Changing a nanobody against the FKBP-type domain of trigger factor

The target was the FKBP-type PPIase domain of trigger factor from Methylobacillus flagellatus: GDKINISLIAYIDDQEVERTDENGLDLIIGEGGRFPAFESELSGNKAGSNKVFEIAYPEDHKPEQLAGKTVRYDVTFNTVEQAKLP

The starting nanobody, numbered sequentially rather than by an antibody scheme, was: QVQLQESGGGLVQPGGSLRLSCSASGSSRRFSVMGWYRQALGKQRELVANIWSGGLTDYIDSVKGRFTISRDNAKNMVYLQMNSLKPEDTAVYFCNAYLLPPPRPGEEYDYWGQGTQVTVSS

A model of the two together, with the target as the first chain:
């Protein structure tokens, strides 16, 4: 997967529940994370773009902290580096 | 290395109160959500309460109105005030901290303390 750096704010019921710091968060897309729906929203975006999306987690979701929650993510893609293939 | 340390457990009579504390150290990121789980003898571990870094809380129904979770983001501390304790609250209570979104290389998704015993008995 591609390497990206993002800035992220997450909301539940319009309340901010998570925010990245000024350095953002480095991720490798497709590395088998616990949040496949979240990771799928990160694919195919260009550096400099912003995307707002919601994920409704099922009541039986693991981890339980997200079960039954609808989380609105506001993501800015700071850098995008395409993966090299062997 | 991330370490979580609980304190505040003990033996109390029904109707009594205890305040649990948990300190988290060794993370370069703020934990997205911290919380308390409990495991009674012979039972599976169950969620008790969560608190997100922005202050949103969740409780299981059996503790609503009796337990209050709070956190200090600057100190990476989470607290559980337990009032009106019942024998059914007897369990080992575990502190939990969770990172969202997915962890960086070398990080785990979640971290657990070793637990602190709470016993409610006359």
């Amino acid at each position: 997967g591609d390497k990206i750096n993002i800035s992220l704010i997450a909301y539940i019921d319009d309340q901010e529940v998570e925010r990245t710091d000024e350095n953002g968060l480095d991720l490798i897309i497709g590395e088998g994370g616990r949040f496949p729906a979240f990771e799928s929203e990160l694919s195919g975006n260009k550096a400099g773009s912003n995307k707002v999306f919601e994920i409704a987690y099922p009541e039986d979701h693991k981890p339980e902290q997200l079960a039954g929650k609808t989380v609105r993510y506001d993501v800015t893609f700071n850098t995008v580096e395409q993966a090299k293939l062997p | 290395q991330v370490q979580l340390q609980e304190s505040g457990g003990g033996l109390v009579q029904p109707g009594g109160s205890l305040r649990l504390s948990c300190s988290a150290s060794g993370s370069s990121r703020r934990f997205s959500v911290m919380g308390w789980y409990r495991q009674a003898l012979g039972k599976q571990r169950e969620l008790v309460a969560n608190i997100w870094s922005g202050g949103l809380t969740d409780y299981i129904d059996s503790v609503k109105g009796r337990f209050t979770i709070s956190r200090d983001n600057a100190k990476n501390m989470v607290y559980l005030q337990m009032n009106s304790l019942k024998p059914e609250d007897t369990a080992v209570y575990f502190c939990n901290a969770y990172l969202l979104p997915p962890p960086r290389p070398g990080e785990e998704y979640d971290y657990w303390g070793q637990g602190t015993q709470v016993t409610v008995s006359s």

Every structure here was predicted, and every verdict on binding was computed from those models rather than measured.

Step 1. The starting design served as the first template, meaning the best design so far. L56R replaced a CDR2 leucine that rested on the target's Ile12 and Val17. For this variant, the predicted strength of binding persisted. Arginine kept that packing and added a salt bridge to the target's Asp13, perhaps too exposed to water to count for much.

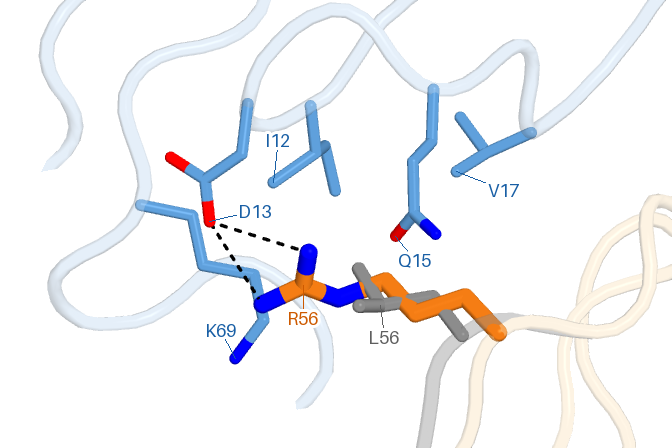
L56R near Ile12, Asp13 and Val17, with the old side chain gray, the new one orange and target residues blue. Dashes in these pictures mark polar contacts in a single prediction; the text goes by what most predictions agree on, which may be fewer bonds.

Step 2. R29K, G55E, D58Y and N96D came together. The binder's Arg29 had lain against Leu25, Gly55 had grazed Gln15, Asp58 had paired with Lys69, and Asn96 had hydrogen-bonded to Gln65. Next to the template, the variant was predicted to bind worse. It had no reliable pose. Removing the charge opposite the target's Lys69 may have hurt, but no change could be singled out.

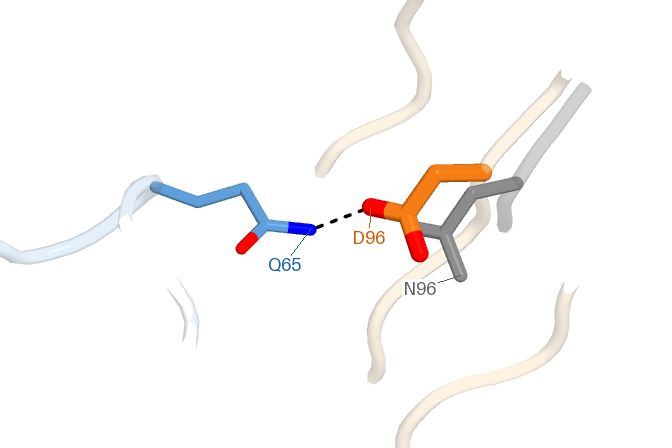
N96D beside the target's Gln65.

Step 3. L56P returned to the leucine lying on the target's Ile12 and Val17. In silico, it left affinity about the same. Proline traded Ile12 for Gln15, and the binder's Gly54 gained a backbone hydrogen bond with Val17, possibly offsetting the lost packing.

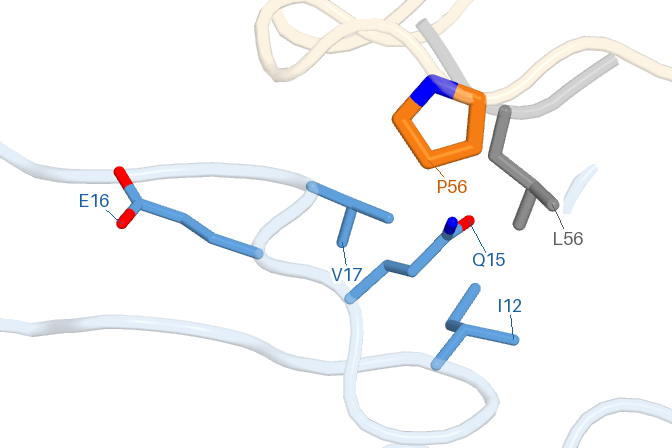
L56P near the target's Ile12, Gln15 and Val17.

Step 4. P101I changed a CDR3 proline nestled among the target's Leu8, Leu25 and Phe38. The short version: likely no change in binding. Isoleucine touched the same residues, suggesting that this greasy patch accepted either nonpolar shape.

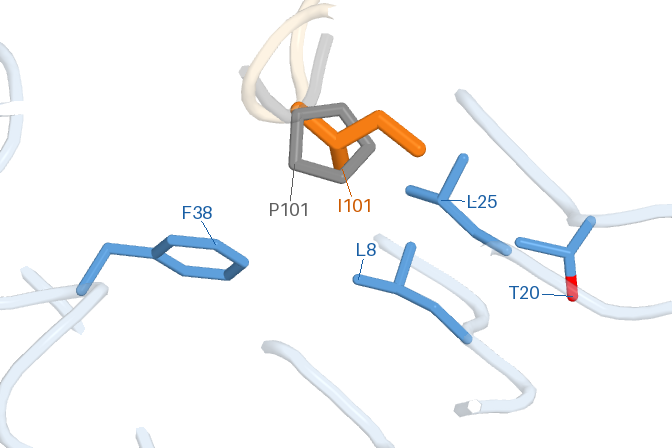
P101I with the target's Leu8, Leu25 and Phe38.

Step 5. This step combined V33Q, W52L, L100A and Y109K. The binder's Val33 had touched Gln65, and Trp52 had spanned Ile12, Val17, Gln65 and Leu66. Its Leu100 had met Phe35 and Leu66, while Tyr109 had lain along Arg34 and bonded to its backbone. On this prediction, the set made binding far weaker. No dependable pose emerged. Shrinking two hydrophobic side chains plausibly stripped away buried surface, though neither was changed alone.

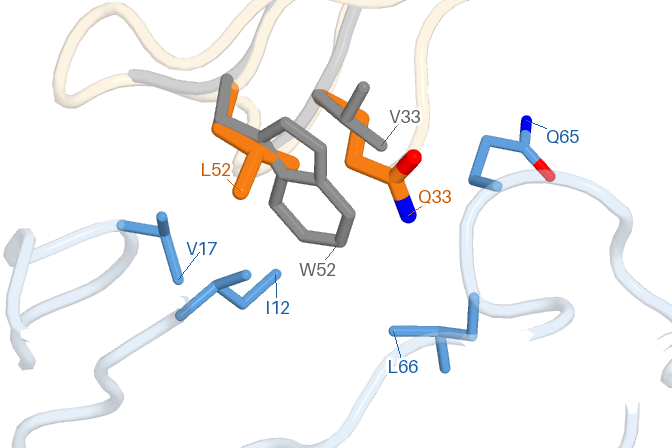
W52L and V33Q, laid onto the earlier pose, near the target's Ile12, Val17, Gln65 and Leu66.

Step 6. R30H replaced a CDR1 arginine that hydrogen-bonded to the backbone of the target's Arg19. The modelled strength of binding held about steady. Histidine only brushed the target's Glu18, so the lost bond apparently mattered little in this template.

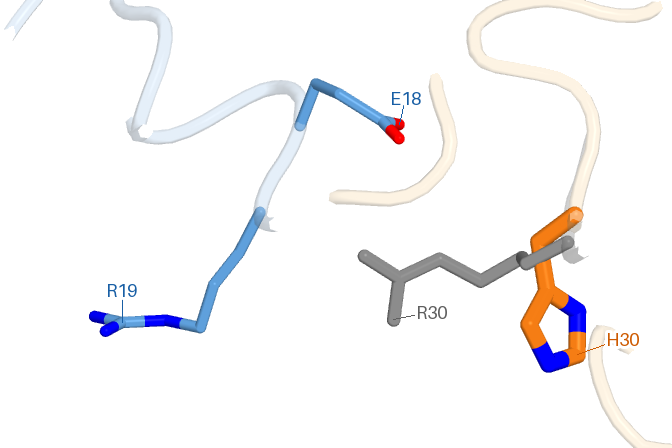
R30H near the target's Glu18 and Arg19.

Step 7. N50S, W52F and L56R in CDR2 accompanied Y98F in CDR3. The binder's Asn50 had scarcely reached Gln65, Trp52 had covered Ile12, Val17, Gln65 and Leu66, and Leu56 had rested on Ile12 and Val17. Its Tyr98 had bonded to Arg34 and touched Phe35 and Pro63. Next to the template, this variant was predicted to bind better, and it became the new template.

Ser50, Phe98 and the framework's Tyr37 and Leu47 now packed around Gln65, in a target helix. Phe52 kept Ile12, Val17 and Leu66, Arg56 bridged to Asp13, and Gly54 bonded to the backbone of Val17. Smaller side chains may have let the helix settle closer. L56R had made little difference alone, and the credit belonged to the set.

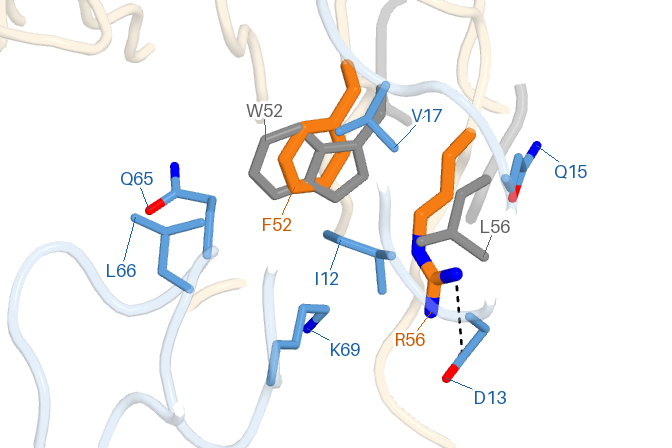
L56R and W52F near the target's Ile12, Asp13, Val17 and Leu66.

Step 8. Next came F52V, S53D, G54F and R104Y. The binder's Phe52 had packed against Ile12, Val17 and Leu66, and Arg104 against Ile28. Its Ser53 and Gly54 had bonded to the backbone of Val17, with Ser53 also bonding to Glu18. In silico, these changes lowered affinity sharply. The complex could not be modelled with confidence. Losing the ring, putting an acid beside the target's Glu18 and crowding its strand were all plausible causes.

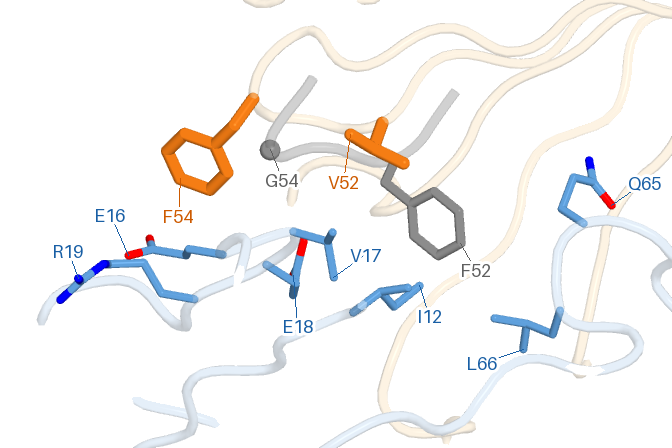
G54F and F52V near the target's Ile12, Val17, Glu18 and Leu66.

Step 9. R56D reversed the charge of the arginine that paired with the target's Asp13 and lay across Ile12, Gln15 and Val17. The short version: likely much worse binding. Aspartate hardly reached Gln15, and the binder's Ser50 and Phe52 lost their hold on Gln65 and Leu66, respectively. Since uncharged leucine and proline had served earlier, repulsion from Asp13 and lost packing seemed likelier causes than the missing salt bridge.

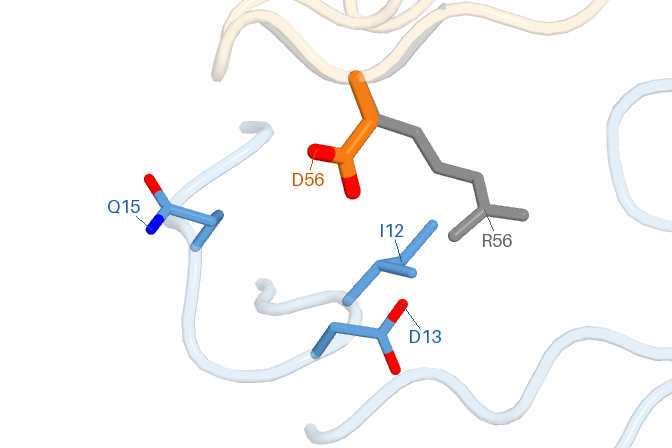
R56D near the target's Ile12, Asp13 and Gln15, with the old binder laid onto the new pose.

Step 10. Y109S trimmed a CDR3 tyrosine that bonded to the target's Arg34 and leaned on Arg34, Phe35 and Pro63. On this prediction, binding became stronger, and the variant took over as the template. Serine made no lasting contact, while the binder's Pro101 picked up Arg34. The contacts did not readily explain the gain, although removing the ring may have given the loop room to settle.

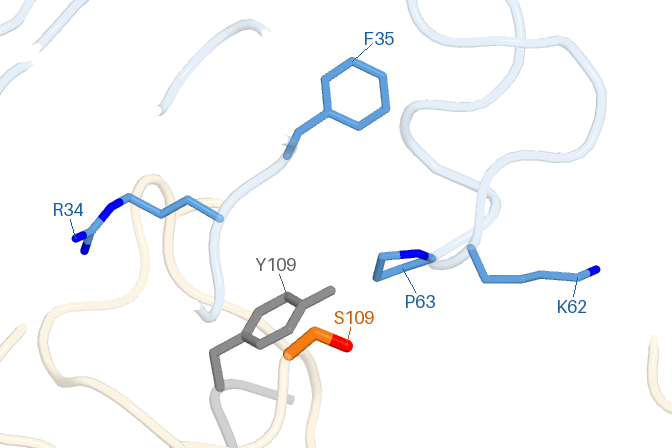
Y109S near the target's Arg34, Phe35 and Pro63.

Step 11. G54V, R56E, F98W and P105K were tried together. The binder's Gly54 had bonded to the backbone of Val17, and Arg56 had paired with Asp13. Its Phe98 had sat against Pro63, Gln65 and Leu66, and Pro105 had skimmed Glu31 and Gly32. The predicted strength of binding shrank greatly. There was no trustworthy pose to inspect. An acid near the target's Asp13 echoed step 9, but added bulk at binder positions 54 or 98 could also have interfered.

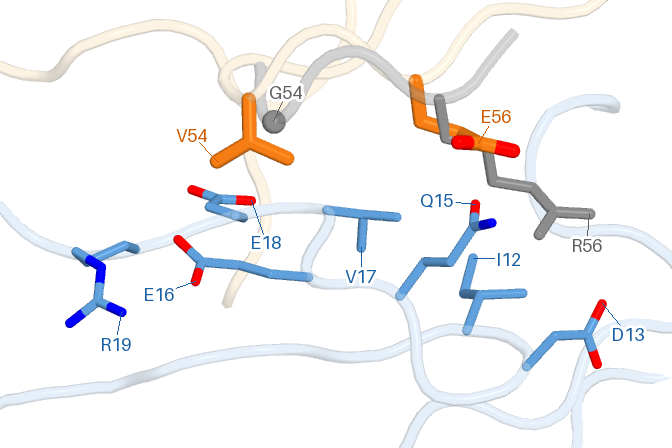
R56E and G54V near the target's Asp13, Gln15 and Val17.

Step 12. This variant carried S50N, R56I, P101I and R104E. The binder's Ser50 had packed on Gln65, and Arg56 had reached Ile12, Asp13, Gln15 and Val17. Its Pro101 had touched Leu25, Leu27, Arg34 and Phe38, while Arg104 had just brushed Gly32. Next to the template, it was predicted to bind far worse.

The pose moved, and the binder's Arg29 and Arg30 lost their salt bridges to Glu18. Asn50 only grazed Gln65, Ile56 missed Ile12 and Asp13, and Glu104 made no stable contact. Ile101 still lay on the greasy patch and had been tolerated in step 4, so suspicion fell more on the other changes.

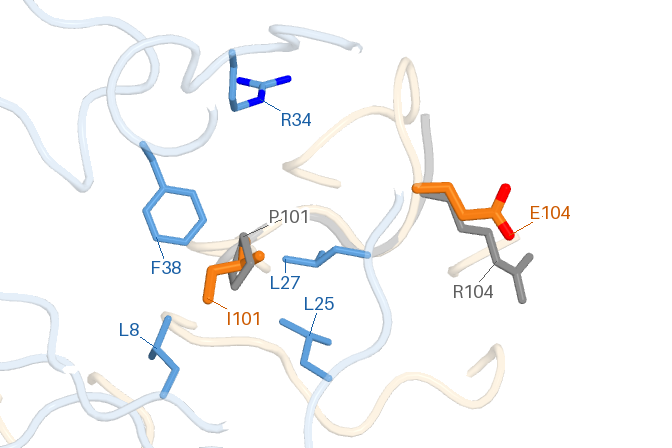
P101I and R104E near the target's Leu8, Leu25, Leu27 and Phe38.

Step 13. N96Y replaced the asparagine at the base of CDR3 that hydrogen-bonded to the target's Gln65. In silico, it cut affinity severely. Tyrosine packed on Gln65 without that bond, the binder's Tyr37 let go of the backbone of Glu64, and its Arg29 and Ser32 lost contacts with Glu18. The ring was probably too large for this snug polar site.

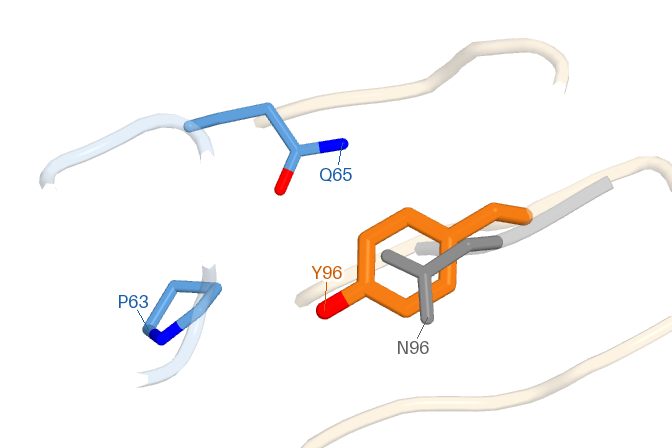
N96Y beside the target's Pro63 and Gln65.

Step 14. P102E changed a CDR3 proline that rested on the target's Gly33 and Arg34 and made a backbone hydrogen bond to Arg34. The short version: likely little change in binding. Glutamate instead touched the target's Phe35 and bonded to His61, apparently an even trade.

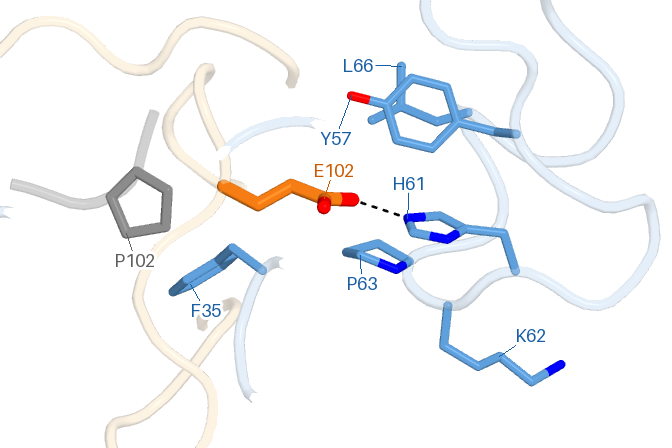
P102E near the target's Phe35 and His61, with the old binder laid onto the new pose.

Step 15. R30I removed an arginine that by now formed a salt bridge with the target's Glu18, besides bonding to the backbone of Arg19. On this prediction, binding became much weaker. Isoleucine found no steady partner, the pose shifted, and the binder's Arg29 and Ser32 lost packing on Leu25 and Glu18, respectively. Histidine had been tolerated in step 6, so either the salt bridge had since become important or this site needed a polar side chain.

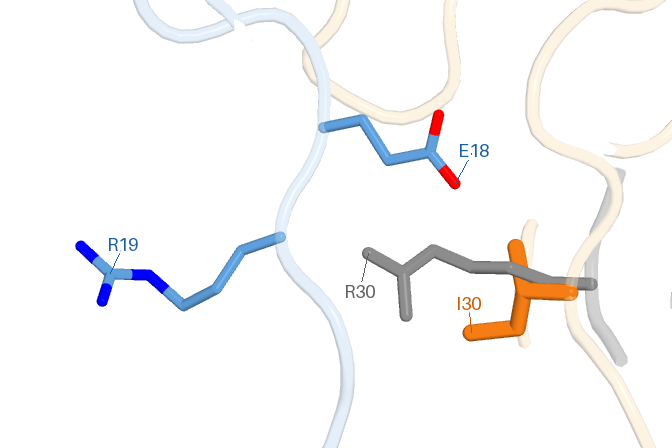
R30I near the target's Glu18 and Arg19.

Step 16. P102N revisited the proline lying on the target's Gly33 and Arg34. The predicted strength of binding grew, and this change was kept. Asparagine gave up the packing but retained the backbone bond to Arg34, and the binder's Leu100 reached Tyr73. A more flexible loop that preserved this bond may have helped. Flexibility alone seemed insufficient, since glutamate had brought no gain.

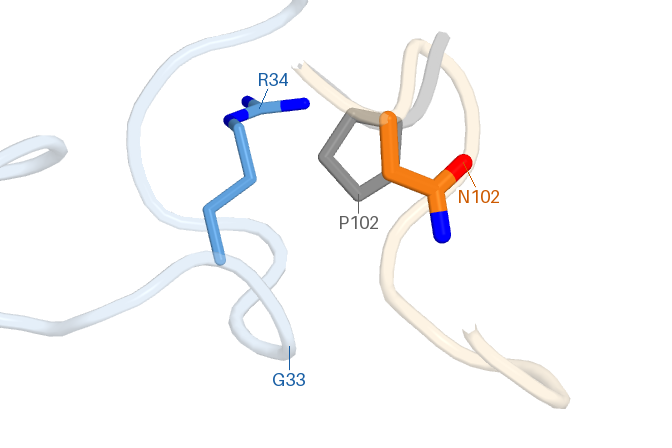
P102N beside the target's Gly33 and Arg34.

The best design overall carried N50S, W52F, L56R, Y98F, P102N and Y109S. It had a confidently modelled interface and was predicted to bind far better than the start: QVQLQESGGGLVQPGGSLRLSCSASGSSRRFSVMGWYRQALGKQRELVASIFSGGRTDYIDSVKGRFTISRDNAKNMVYLQMNSLKPEDTAVYFCNAFLLPNPRPGEESDYWGQGTQVTVSS

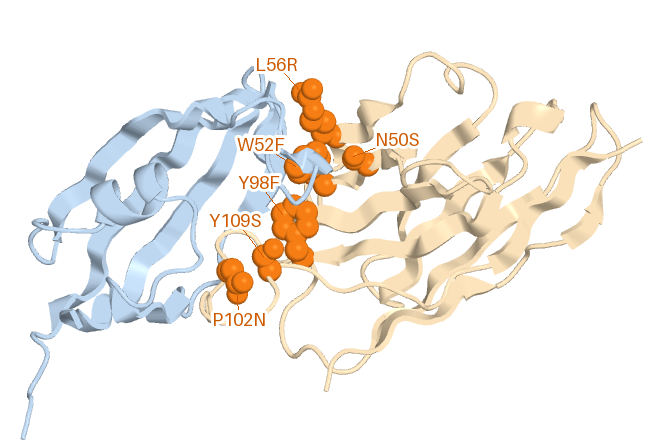
The final complex, with the target pale blue, the binder pale orange and side chains that differ from the start as orange spheres.

So what did this target want from a binder? Around its Gln65, the predictions favored a compact hydrogen-bonding partner, the binder's Asn96, alongside Tyr37, Ser50 and Phe98. Along its Ile12 and Val17, they favored an aromatic at 52, with Ser53 and Gly54 bonding to the strand, though the evidence there came from combined changes. Its Glu18 was best met by Arg29 and Arg30, and its Lys69 by Asp58. Arginine at 56 suited its Asp13, although leucine and proline had done as well early on.

In CDR3, the predictions favored a nonpolar residue at 101 against the target's Leu8, Leu25 and Phe38, asparagine at 102 and a small serine at 109. They argued against an acid at 56, a bulky ring at 96 and isoleucine at 30, and less certainly against enlarging Gly54 or losing the ring at 52.